# Covering a greasy helical surface: lessons from a two-helix binder

## The site and the starting design

How does a small protein hold on to a surface that is mostly oil with a rim of charge? The target here is the DUF4870 domain-containing protein from a Chloroflexota bacterium. Its site is built from helices. Leucine, isoleucine, alanine and phenylalanine side chains cover much of it, and lysines stand around them with a few acidic residues nearby. A binder has to bury grease against grease, yet place its charges where they meet opposite ones.

Every structure here is a computed model of target and binder, and every outcome is a prediction drawn from such models, not a measurement.

Target sequence: MENKSELIEQLQSLIAIKILHAIALSFSFLYGPLTGLAWIIICLKNKKFEWDASTNTINFTALVVFLVLVWTKRLLDKKIETIKSKLAG

Starting binder sequence: FDAESVFVAVAVVVFVAASNAEDMEDLQEAMLDAGFVFLAEQDEEIKDDLKELKKFKKENGGDGDDEEEEE

Predicted starting complex, target first:
């Protein structure tokens, strides 16, 4: 009994949210895993691992944010797929 | 899942590029390139979703494009 016009509006709204989410996900990727990898590479080149509490705190926070945004991306994609399935069938 | 696969591929590319890098400028460029690839992958997913939306509007709406404010 789903109204197809309403489903299309929901799909459009979810895609708009996905655009904003993608921007946030990209920033968290840059500051989390990518920056952490760069730090590891620098440590390997200098052959010493120096722990800097403030730098590693920022990196850990961004990694946590990135993981949360990956999880919410999965939820968004599931909702979008469900609406697409209802429209097709 | 797509985001983790892209992250792994980007991390491998950055690692290989940084292993060949002679200075910090080369490493910075590799990181920026990886960030751009990640963003482009997200954009492509969104483009595919928009194409599916347009397809469903055509199949279920029946009156053409009555209301695409995005032009």
């Amino acid at each position: 009994m789903e109204n197809k016009s309403e489903l299309i509006e929901q799909l459009q709204s979810l895609i708009a949210i996905k655009i904003l989410h993608a921007i946030a996900l990209s920033f968290s990727f840059l500051y989390g895993p990518l920056t952490g990898l760069a730090w590891i590479i620098i440590c390997l080149k200098n052959k010493k691992f120096e722990w800097d509490a403030s730098t590693n705190t920022i990196n850990f926070t961004a990694l946590v944010v990135f993981l949360v945004l990956v999880w919410t991306k999965r939820l968004l994609d599931k909702k979008i797929e469900t609406i697409k399935s209802k429209l097709a069938g | 899942f797509d985001a983790e696969s892209v992250f792994v591929a980007v991390a491998v590319v950055v690692f290989v590029a940084a292993s060949n890098a002679e200075d910090m400028e080369d490493l910075q460029e590799a990181m920026l390139d990886a960030g751009f690839v990640f963003l482009a992958e997200q954009d492509e997913e969104i483009k595919d979703d928009l194409k599916e939306l347009k397809k469903f509007k055509k199949e279920n709406g029946g009156d053409g494009d009555d209301e695409e404010e995005e032009e």

The binder is a 71-residue minibinder. Its helix 1 and helix 2, joined by a short loop, both lie on the target. In each step, mutations are made to the working design, which changes only when a variant is predicted to be better.

## The charged rim and the hydrophobic middle

May I ask you whether the working design is predicted to bind more or less avidly with isoleucine in place of Val14 and aspartate in place of Glu45? In helix 1, Val14 rests on the target's Leu37. In helix 2, Glu45 forms salt bridges with the target's Lys18 and Lys73, though it also sits near the like-charged Asp77.

Result: about equally avidly, by prediction, so the working design stays as it was. The model gives no trustworthy placement for this variant, so its contacts can't explain the tie. Both mutations do preserve the character of the side chain, greasy for greasy and acid for acid.

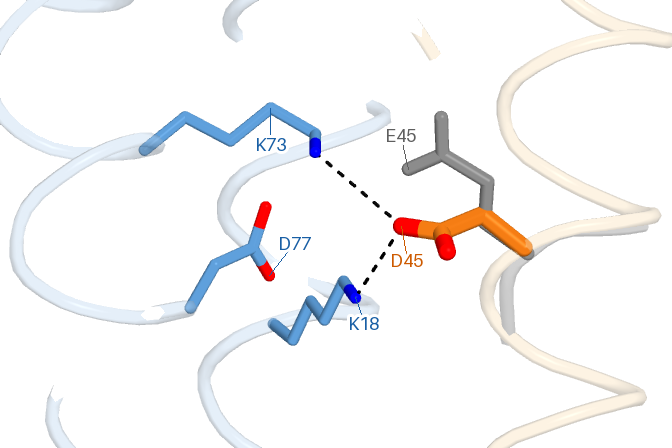
Aspartate (orange) in place of Glu45 (gray), with the target's Lys18, Lys73 and Asp77 in blue. Throughout, dashed lines are the polar contacts of just the one model drawn; the discussion ignores those that don't recur across predictions.

Does putting proline in place of Phe7 and glutamate in place of Met31 render the binder less effective? Phe7, in helix 1, lies against the target's Phe29 and Pro33. Met31, in helix 2, covers the target's Leu34 and Ala38.

Result: no, the predicted binding is about equal, and the working design is kept. Pro7 only grazes Phe29, Glu31 still touches Leu34, and Phe56 loses the target's Ala88. The contacts don't show why these losses cost so little.

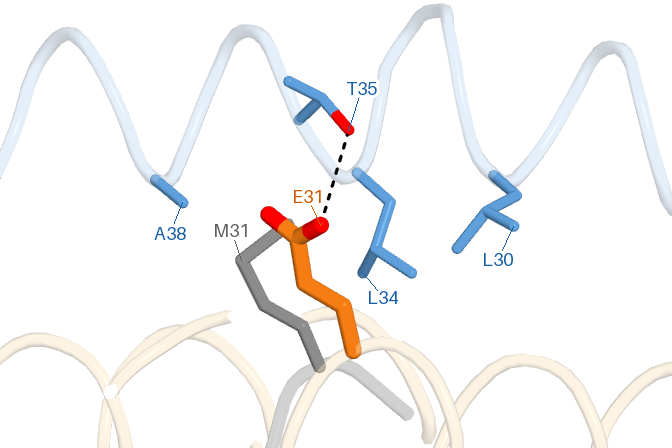
Glutamate in place of Met31, beside the target's Leu30, Leu34, Thr35 and Ala38.

True or false: phenylalanine in place of Leu39 and serine in place of Leu50 make a weaker binder. Both positions are in helix 2. Leu39 makes only slight contact with the target's Ser26, while Leu50 rests on the target's Ile15.

Result: false; the predicted binding hardly shifts, and the working design stays. Phe39 reaches the target's Ile23 and Ser26, while Ser50 has little left to offer Ile15. A larger greasy surface at one position may offset a smaller one at the other.

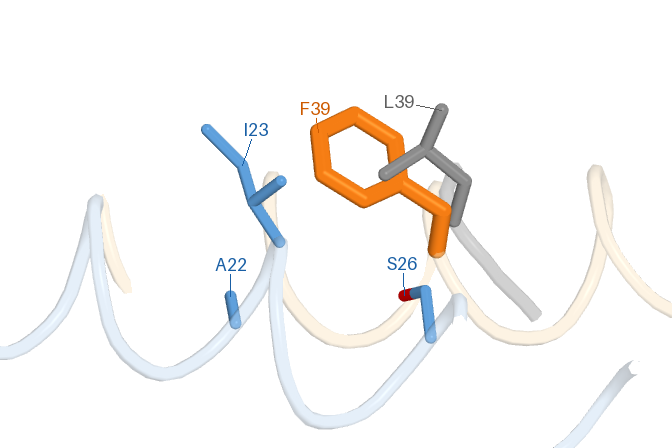
Phenylalanine in place of Leu39, near the target's Ala22, Ile23 and Ser26.

## The middle of both helices

Say whether threonine in place of Leu27 and alanine in place of Gly35 hurt or help. Both are in helix 2. Leu27 lies on the target's Ile42, and Gly35, with no side chain, just brushes the target's Phe29 and Leu34.

Result: they help, according to the prediction, and both mutations are carried forward. Thr27 now meets the target's Ala38, and Ala35 rests on Leu30. Nearby, Met24 gains Ala38 and Trp39, and the backbone of Glu22 hydrogen-bonds to Asn46. Alanine also suits a helix better than glycine, which may contribute, but the two mutations can't be credited separately.

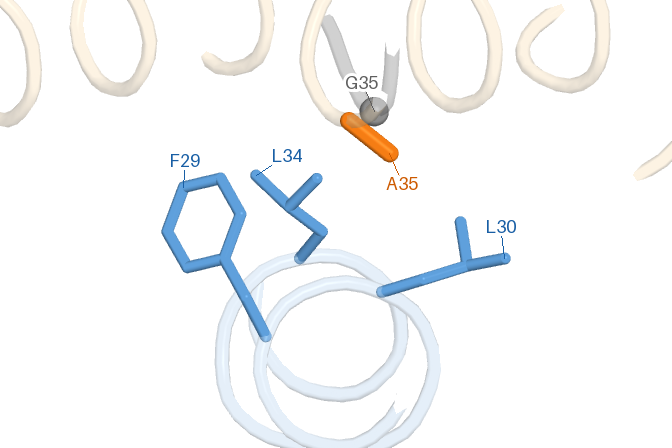
Alanine in place of Gly35, with the target's Phe29, Leu30 and Leu34.

Is the variant with methionine in place of Ala11 and alanine in place of Phe15 predicted to bind more or less avidly than the working design? Both are in helix 1. Ala11 scarcely meets the target's Leu37, whereas Phe15 packs against the target's Ile41.

Result: more avidly, and this pair joins the working design. Met11 spreads over the target's Phe29, Pro33, Leu34 and Leu37, while Ala15 keeps only light contact with Leu37 and Ile41. The likely reason is that a long, greasy side chain at 11 buries more than the ring at 15 gives up, though the pair is tested only together.

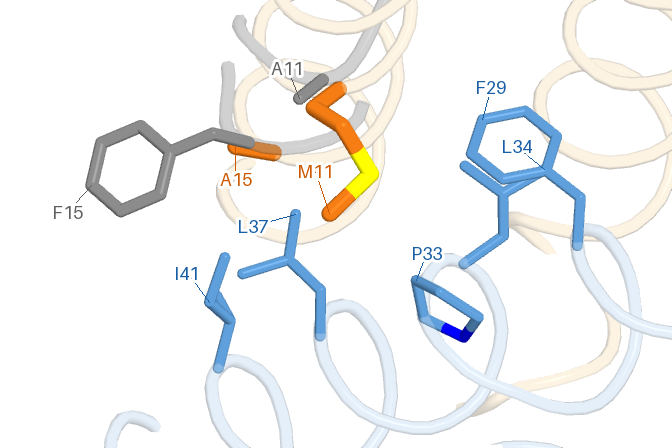
Methionine in place of Ala11 and alanine in place of Phe15, among the target's Phe29, Pro33, Leu34, Leu37 and Ile41.

## The outer contacts and the loop

Does aspartate in place of Glu4, together with leucine in place of Phe56, render the binder less effective? Glu4, in helix 1, has a salt bridge with the target's Arg74. Phe56, far along helix 2, lies on the target's Lys84, Leu87 and Ala88.

Result: no, it is predicted to be about equally effective, and the working design is unchanged. Asp4 makes no lasting contact, its side chain being shorter, but Leu56 keeps all three of Phe56's partners. Here grease seems to matter more than an aromatic ring.

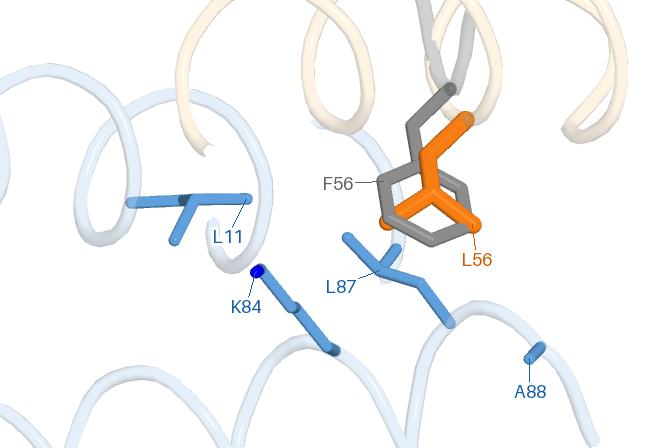
Leucine in place of Phe56, near the target's Leu11, Lys84, Leu87 and Ala88.

True or false: valine in place of Ala21 and valine in place of Leu50 make the binder weaker. Ala21, in the loop, touches the target's Ile42, and its backbone hydrogen-bonds to Lys45. Leu50 rests on the target's Ile15.

Result: true, it is predicted to become weaker, so the working design stays. Val21 loses Ile42 and the hydrogen bond, and Val50 only skims Ile15. Since serine at 50 came with no predicted loss in an earlier step, suspicion falls on the bulkier loop residue, though this pair doesn't prove it.

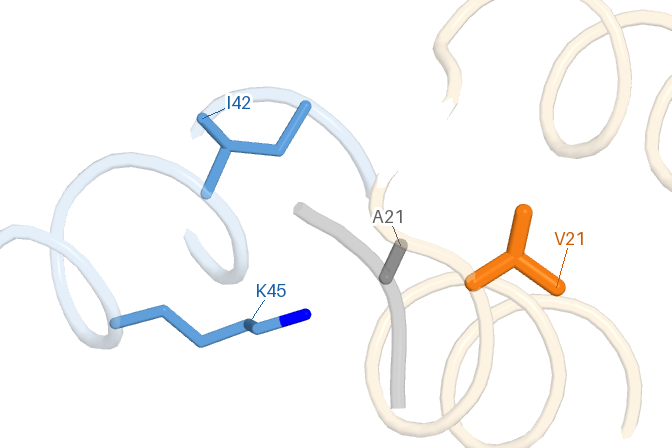
Valine in place of Ala21 in the loop, beside the target's Ile42 and Lys45.

Say whether isoleucine in place of Leu39 and glutamine in place of Lys57 hurt or help. Leu39 now packs on the target's Ala22 and Ser26. Lys57, farther along helix 2, lies on the target's Ile8 and hydrogen-bonds to Gln12.

Result: they hurt, by prediction, and neither is kept. Ile39 holds Ser26 but not Ala22, and Gln57 loses the hydrogen bond. Met24 also loses the target's Ala38 and Trp39, despite a few gains in helix 1. The shorter reach of glutamine may matter, but the blame can't be divided.

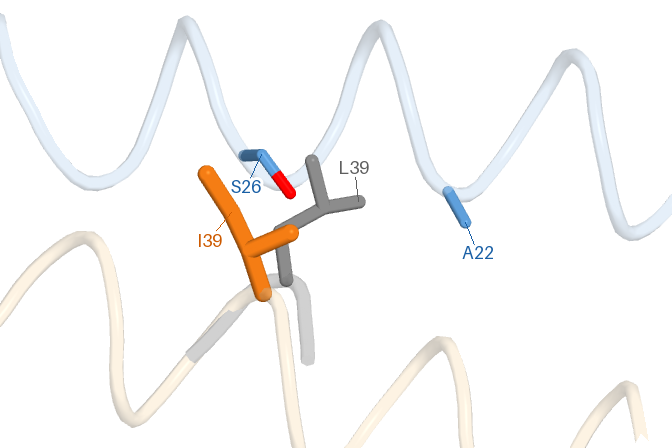
Isoleucine in place of Leu39, with the target's Ala22 and Ser26.

## The aromatic pocket and the edge of helix 1

Does tyrosine in place of Met31, with valine in place of Phe38, make the binder less effective? Met31 rests on the target's Leu34. Phe38, also in helix 2, sits among the target's Leu25, Ser26, Phe29 and Phe66.

Result: yes, it is predicted to be less effective, and the working design stands. Tyr31 looks busy: it packs on Leu30 and Leu34 and hydrogen-bonds to Thr35 and to the backbone of Leu30. Val38, however, no longer reaches Leu25 or Phe66. Losing the large aromatic surface at 38 probably outweighs the new polar contacts.

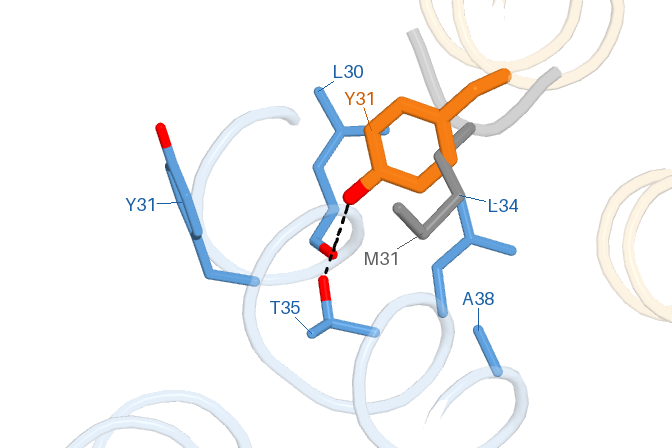
Tyrosine in place of Met31, near the target's Leu30, Leu34, Thr35 and Ala38.

May I ask which way predicted binding moves with leucine in place of Val10 and tyrosine in place of Phe38? Val10, in helix 1, lies on the target's Phe29. Phe38 keeps the four partners just described.

Result: toward tighter binding, and both mutations enter the working design. Leu10 stays on Phe29, Tyr38 keeps Leu25, Phe29 and Phe66, and Phe7 gains the target's Pro33. Tyrosine retains the aromatic ring, which fits this greasy pocket, but the gain belongs to the pair.

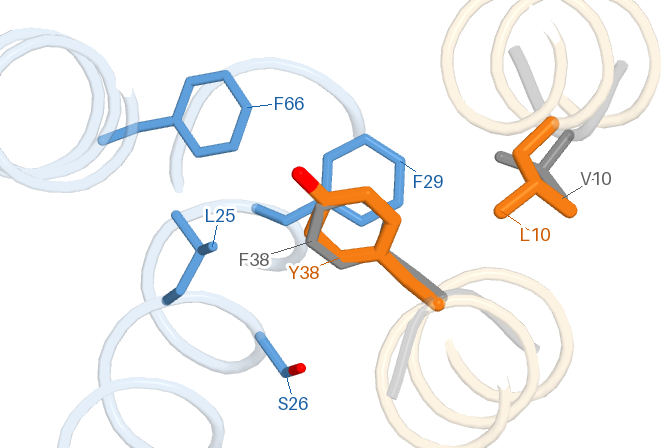
Tyrosine in place of Phe38 and leucine in place of Val10, around the target's Leu25, Ser26, Phe29 and Phe66.

True or false: valine in place of Met11 and isoleucine in place of Phe56 weaken the binder. Met11 covers the target's Phe29, Pro33, Leu34 and Leu37. Phe56 covers Lys84, Leu87 and Ala88.

Result: true, as predicted, and the working design is retained. Val11 only grazes three of its former partners and misses Pro33, while Ile56 reaches Ile8 and Leu87. Valine is probably too short at 11, though the change at 56 may share the blame.

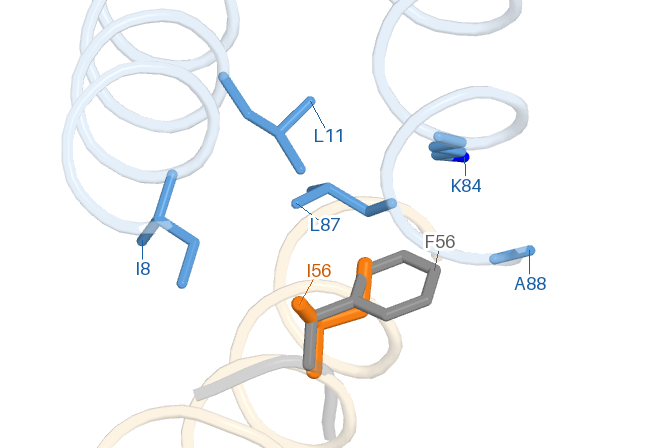
Isoleucine in place of Phe56, with the target's Ile8, Leu11, Lys84, Leu87 and Ala88.

## The start of helix 2 and its neighbors

Say whether alanine in place of Phe7 and aspartate in place of Met24 hurt or help. Phe7 packs on the target's Phe29, Pro33 and Phe66. Met24, at the start of helix 2, lies among the target's Ala38, Trp39 and Ile42.

Result: they hurt, and the predicted loss is large, so the working design stays. The model finds no dependable placement, leaving no new contacts to read. A negative charge facing such greasy neighbors is a likely cause, but this step doesn't separate the two mutations.

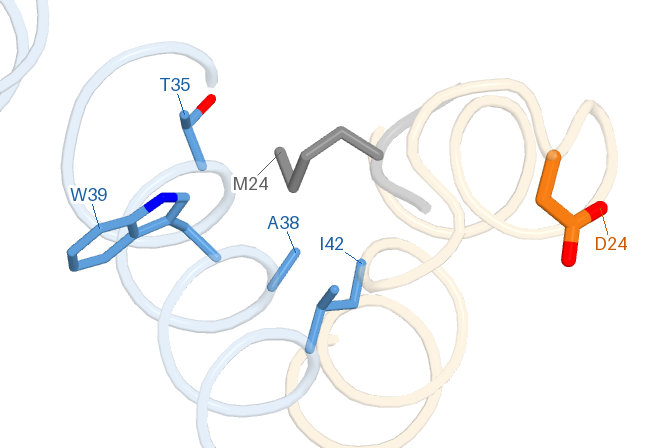
Aspartate in place of Met24, laid onto the earlier design's pose, near the target's Thr35, Ala38, Trp39 and Ile42.

Does valine in place of Ala3, with alanine in place of Phe7, render the binder less effective? Ala3, near the start of helix 1, has no lasting contact with the target. Phe7 has the three partners named in the last step.

Result: no, it is predicted to be more effective, and both mutations are carried forward. Val3 brushes the target's Lys73, and Ala7 keeps only Phe29. Elsewhere, Ala15 gains Leu37 and Met31 gains Thr35, while Ala34 loses Leu34. These contacts don't clearly explain the gain, but they do show that the large ring at 7 isn't essential.

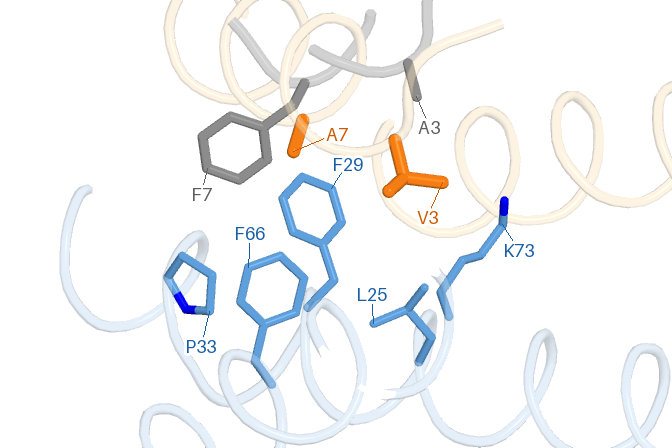
Alanine in place of Phe7 and valine in place of Ala3, near the target's Leu25, Phe29, Pro33, Phe66 and Lys73.

Is the variant with aspartate in place of Met24 and histidine in place of Gln42 predicted to bind more or less avidly? Met24 still covers the target's Ala38, Trp39 and Ile42. Gln42, in helix 2, packs on Ala22 and hydrogen-bonds to Ser26.

Result: far less avidly, and the working design is kept. Again the model settles on no reliable placement. Aspartate at 24 is common to two large predicted losses, and alanine at 7 has since appeared in a gain, so the charge at 24 is the stronger suspect. Histidine's part stays unknown.

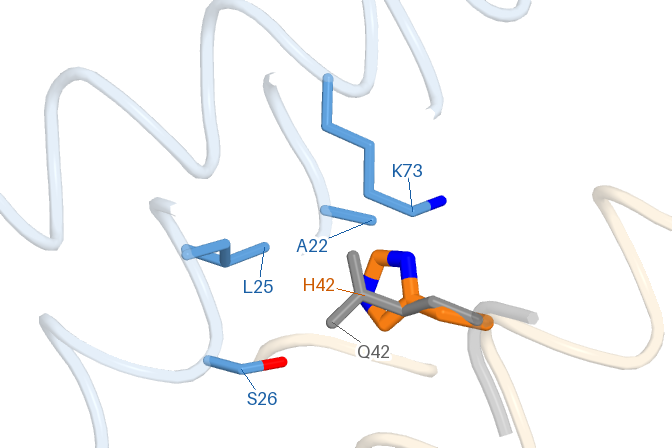
Histidine in place of Gln42, with the target's Ala22, Leu25, Ser26 and Lys73.

True or false: glutamine in place of Met24 and arginine in place of Tyr38 make a weaker binder. Met24 has the same three greasy partners, and Tyr38 sits among the target's Leu25, Ser26, Phe29 and Phe66.

Result: true, and much weaker by prediction, so neither is kept. No dependable pose remains to inspect. Both mutations put polarity or charge where the target offers mainly grease, which probably explains the loss without saying which matters more.

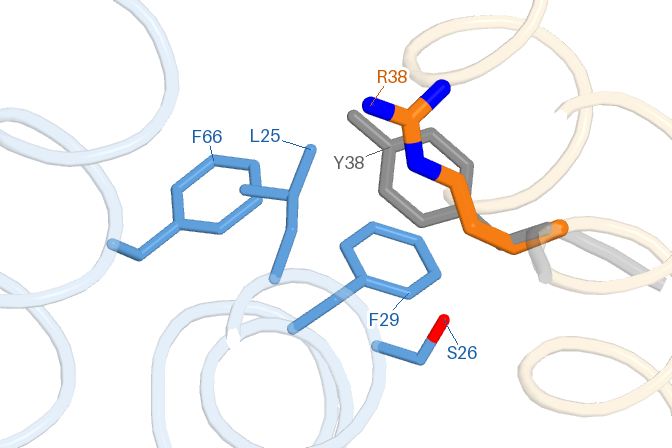
Arginine in place of Tyr38, among the target's Leu25, Ser26, Phe29 and Phe66.

## The far end of helix 2 and the center of helix 1

Say whether arginine in place of Glu22 and tyrosine in place of Phe56 hurt or help. Glu22, in the loop, lightly touches the target's Ile42 and Asn46. Phe56 lies on Lys84, Leu87 and Ala88.

Result: neither; predicted binding is about the same, and the working design stays. The backbone of Arg22 hydrogen-bonds to Asn46, while Tyr56 shifts to Ile8 and Leu87. Tyrosine's ring still offers a greasy face, which may be why the change is tolerated.

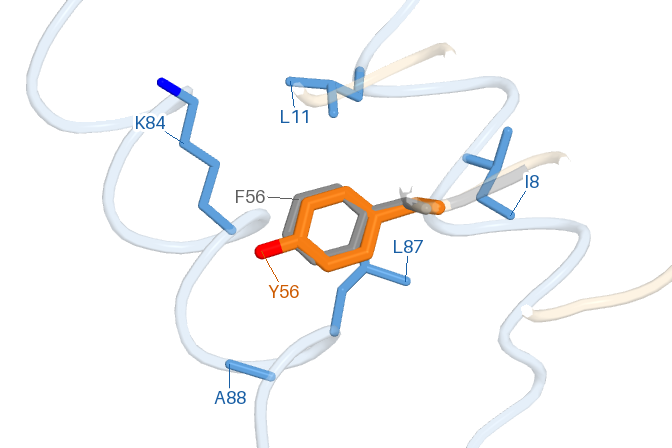
Tyrosine in place of Phe56, near the target's Ile8, Leu11, Lys84, Leu87 and Ala88.

May I ask whether arginine in place of Tyr38 and valine in place of Leu53 are predicted to strengthen or weaken binding? Tyr38 keeps its aromatic and greasy partners. Leu53, in helix 2, packs on the target's Leu11, Gln12 and Ile15.

Result: they weaken it greatly, and the working design is unchanged. The model again offers no placement worth reading. Arginine at 38 has now accompanied two large predicted losses, which fits a charge being unwelcome there, but valine's share is unresolved.

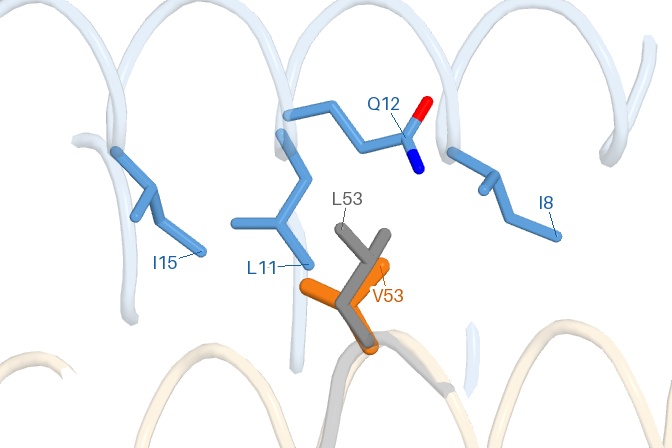
Valine in place of Leu53, beside the target's Ile8, Leu11, Gln12 and Ile15.

Does arginine in place of Met11, with leucine in place of Phe56, render the binder less effective? Met11 rests on the target's Phe29, Pro33 and Leu37, and Phe56 on Lys84, Leu87 and Ala88.

Result: yes, far less effective by prediction, so the working design stays. Arg11 finds no lasting contact, Leu56 keeps Lys84 and Leu87, and Glu4 loses its salt bridge with Arg74. Since leucine at 56 was tolerated in an earlier pairing, the charge placed at 11 is the likelier cause.

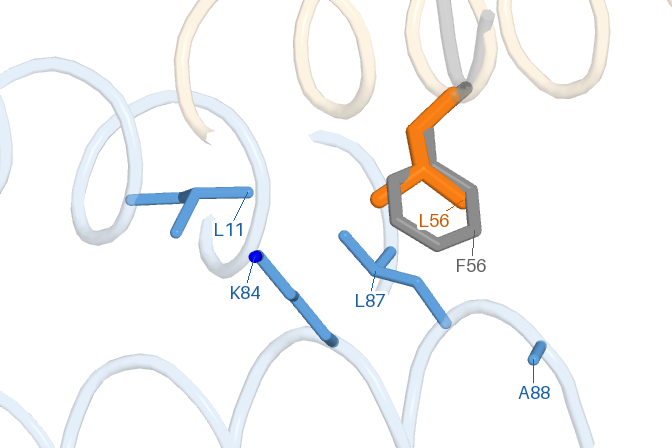
Leucine in place of Phe56, with the target's Leu11, Lys84, Leu87 and Ala88.

## What this target wants from a binder

The best design is the one reached with valine at 3 and alanine at 7. It also carries leucine at 10, methionine at 11, alanine at 15, threonine at 27, alanine at 35 and tyrosine at 38. It is predicted to bind far more strongly than the starting design.

Final binder sequence: FDVESVAVALMVVVAVAASNAEDMEDTQEAMLDAAFVYLAEQDEEIKDDLKELKKFKKENGGDGDDEEEEE

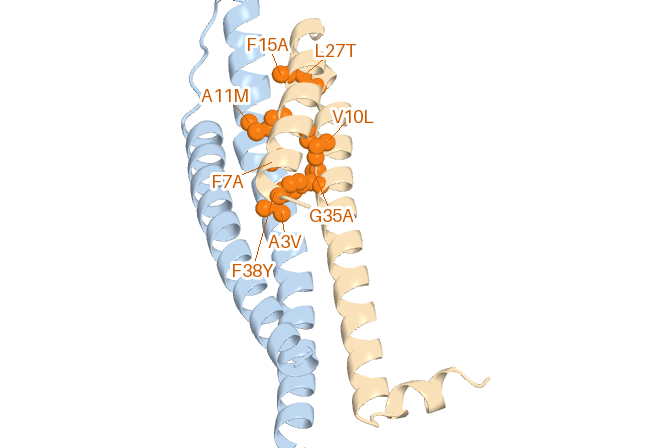
The whole final complex, with the target in pale blue, the binder in pale orange, and the side chains that differ from the start as orange spheres.

The predictions favor a greasy core with charge kept to its rim. In helix 1, position 11 wants a long, flexible, greasy side chain: methionine arrives with a gain, while valine and arginine accompany losses. Position 7 tolerates a small residue. In helix 2, Met24 fits between the target's Ala38, Trp39 and Ile42, and aspartate there is best avoided. Position 38 suits an aromatic ring facing the target's Leu25, Phe29 and Phe66; valine and especially arginine appear in poorer variants.

Other positions are more forgiving, or less clearly resolved. Position 56 accepts leucine or tyrosine in some pairings, and position 50 tolerates serine in one. Leucine at 39 is a sound choice, with phenylalanine a possible alternative. In the loop, small Ala21 is worth keeping for its backbone hydrogen bond to the target's Lys45.

Around the rim, acids at 45, 49 and 52 can meet the target's lysines, and Glu4 can meet Arg74, although shortening the acid at 4 or 45 brings no clear predicted penalty. What to avoid is charge pointed into the greasy center, above all at 11, 24 and 38. Because mutations were always tested in pairs, these lessons are well-supported leanings, not separate proofs.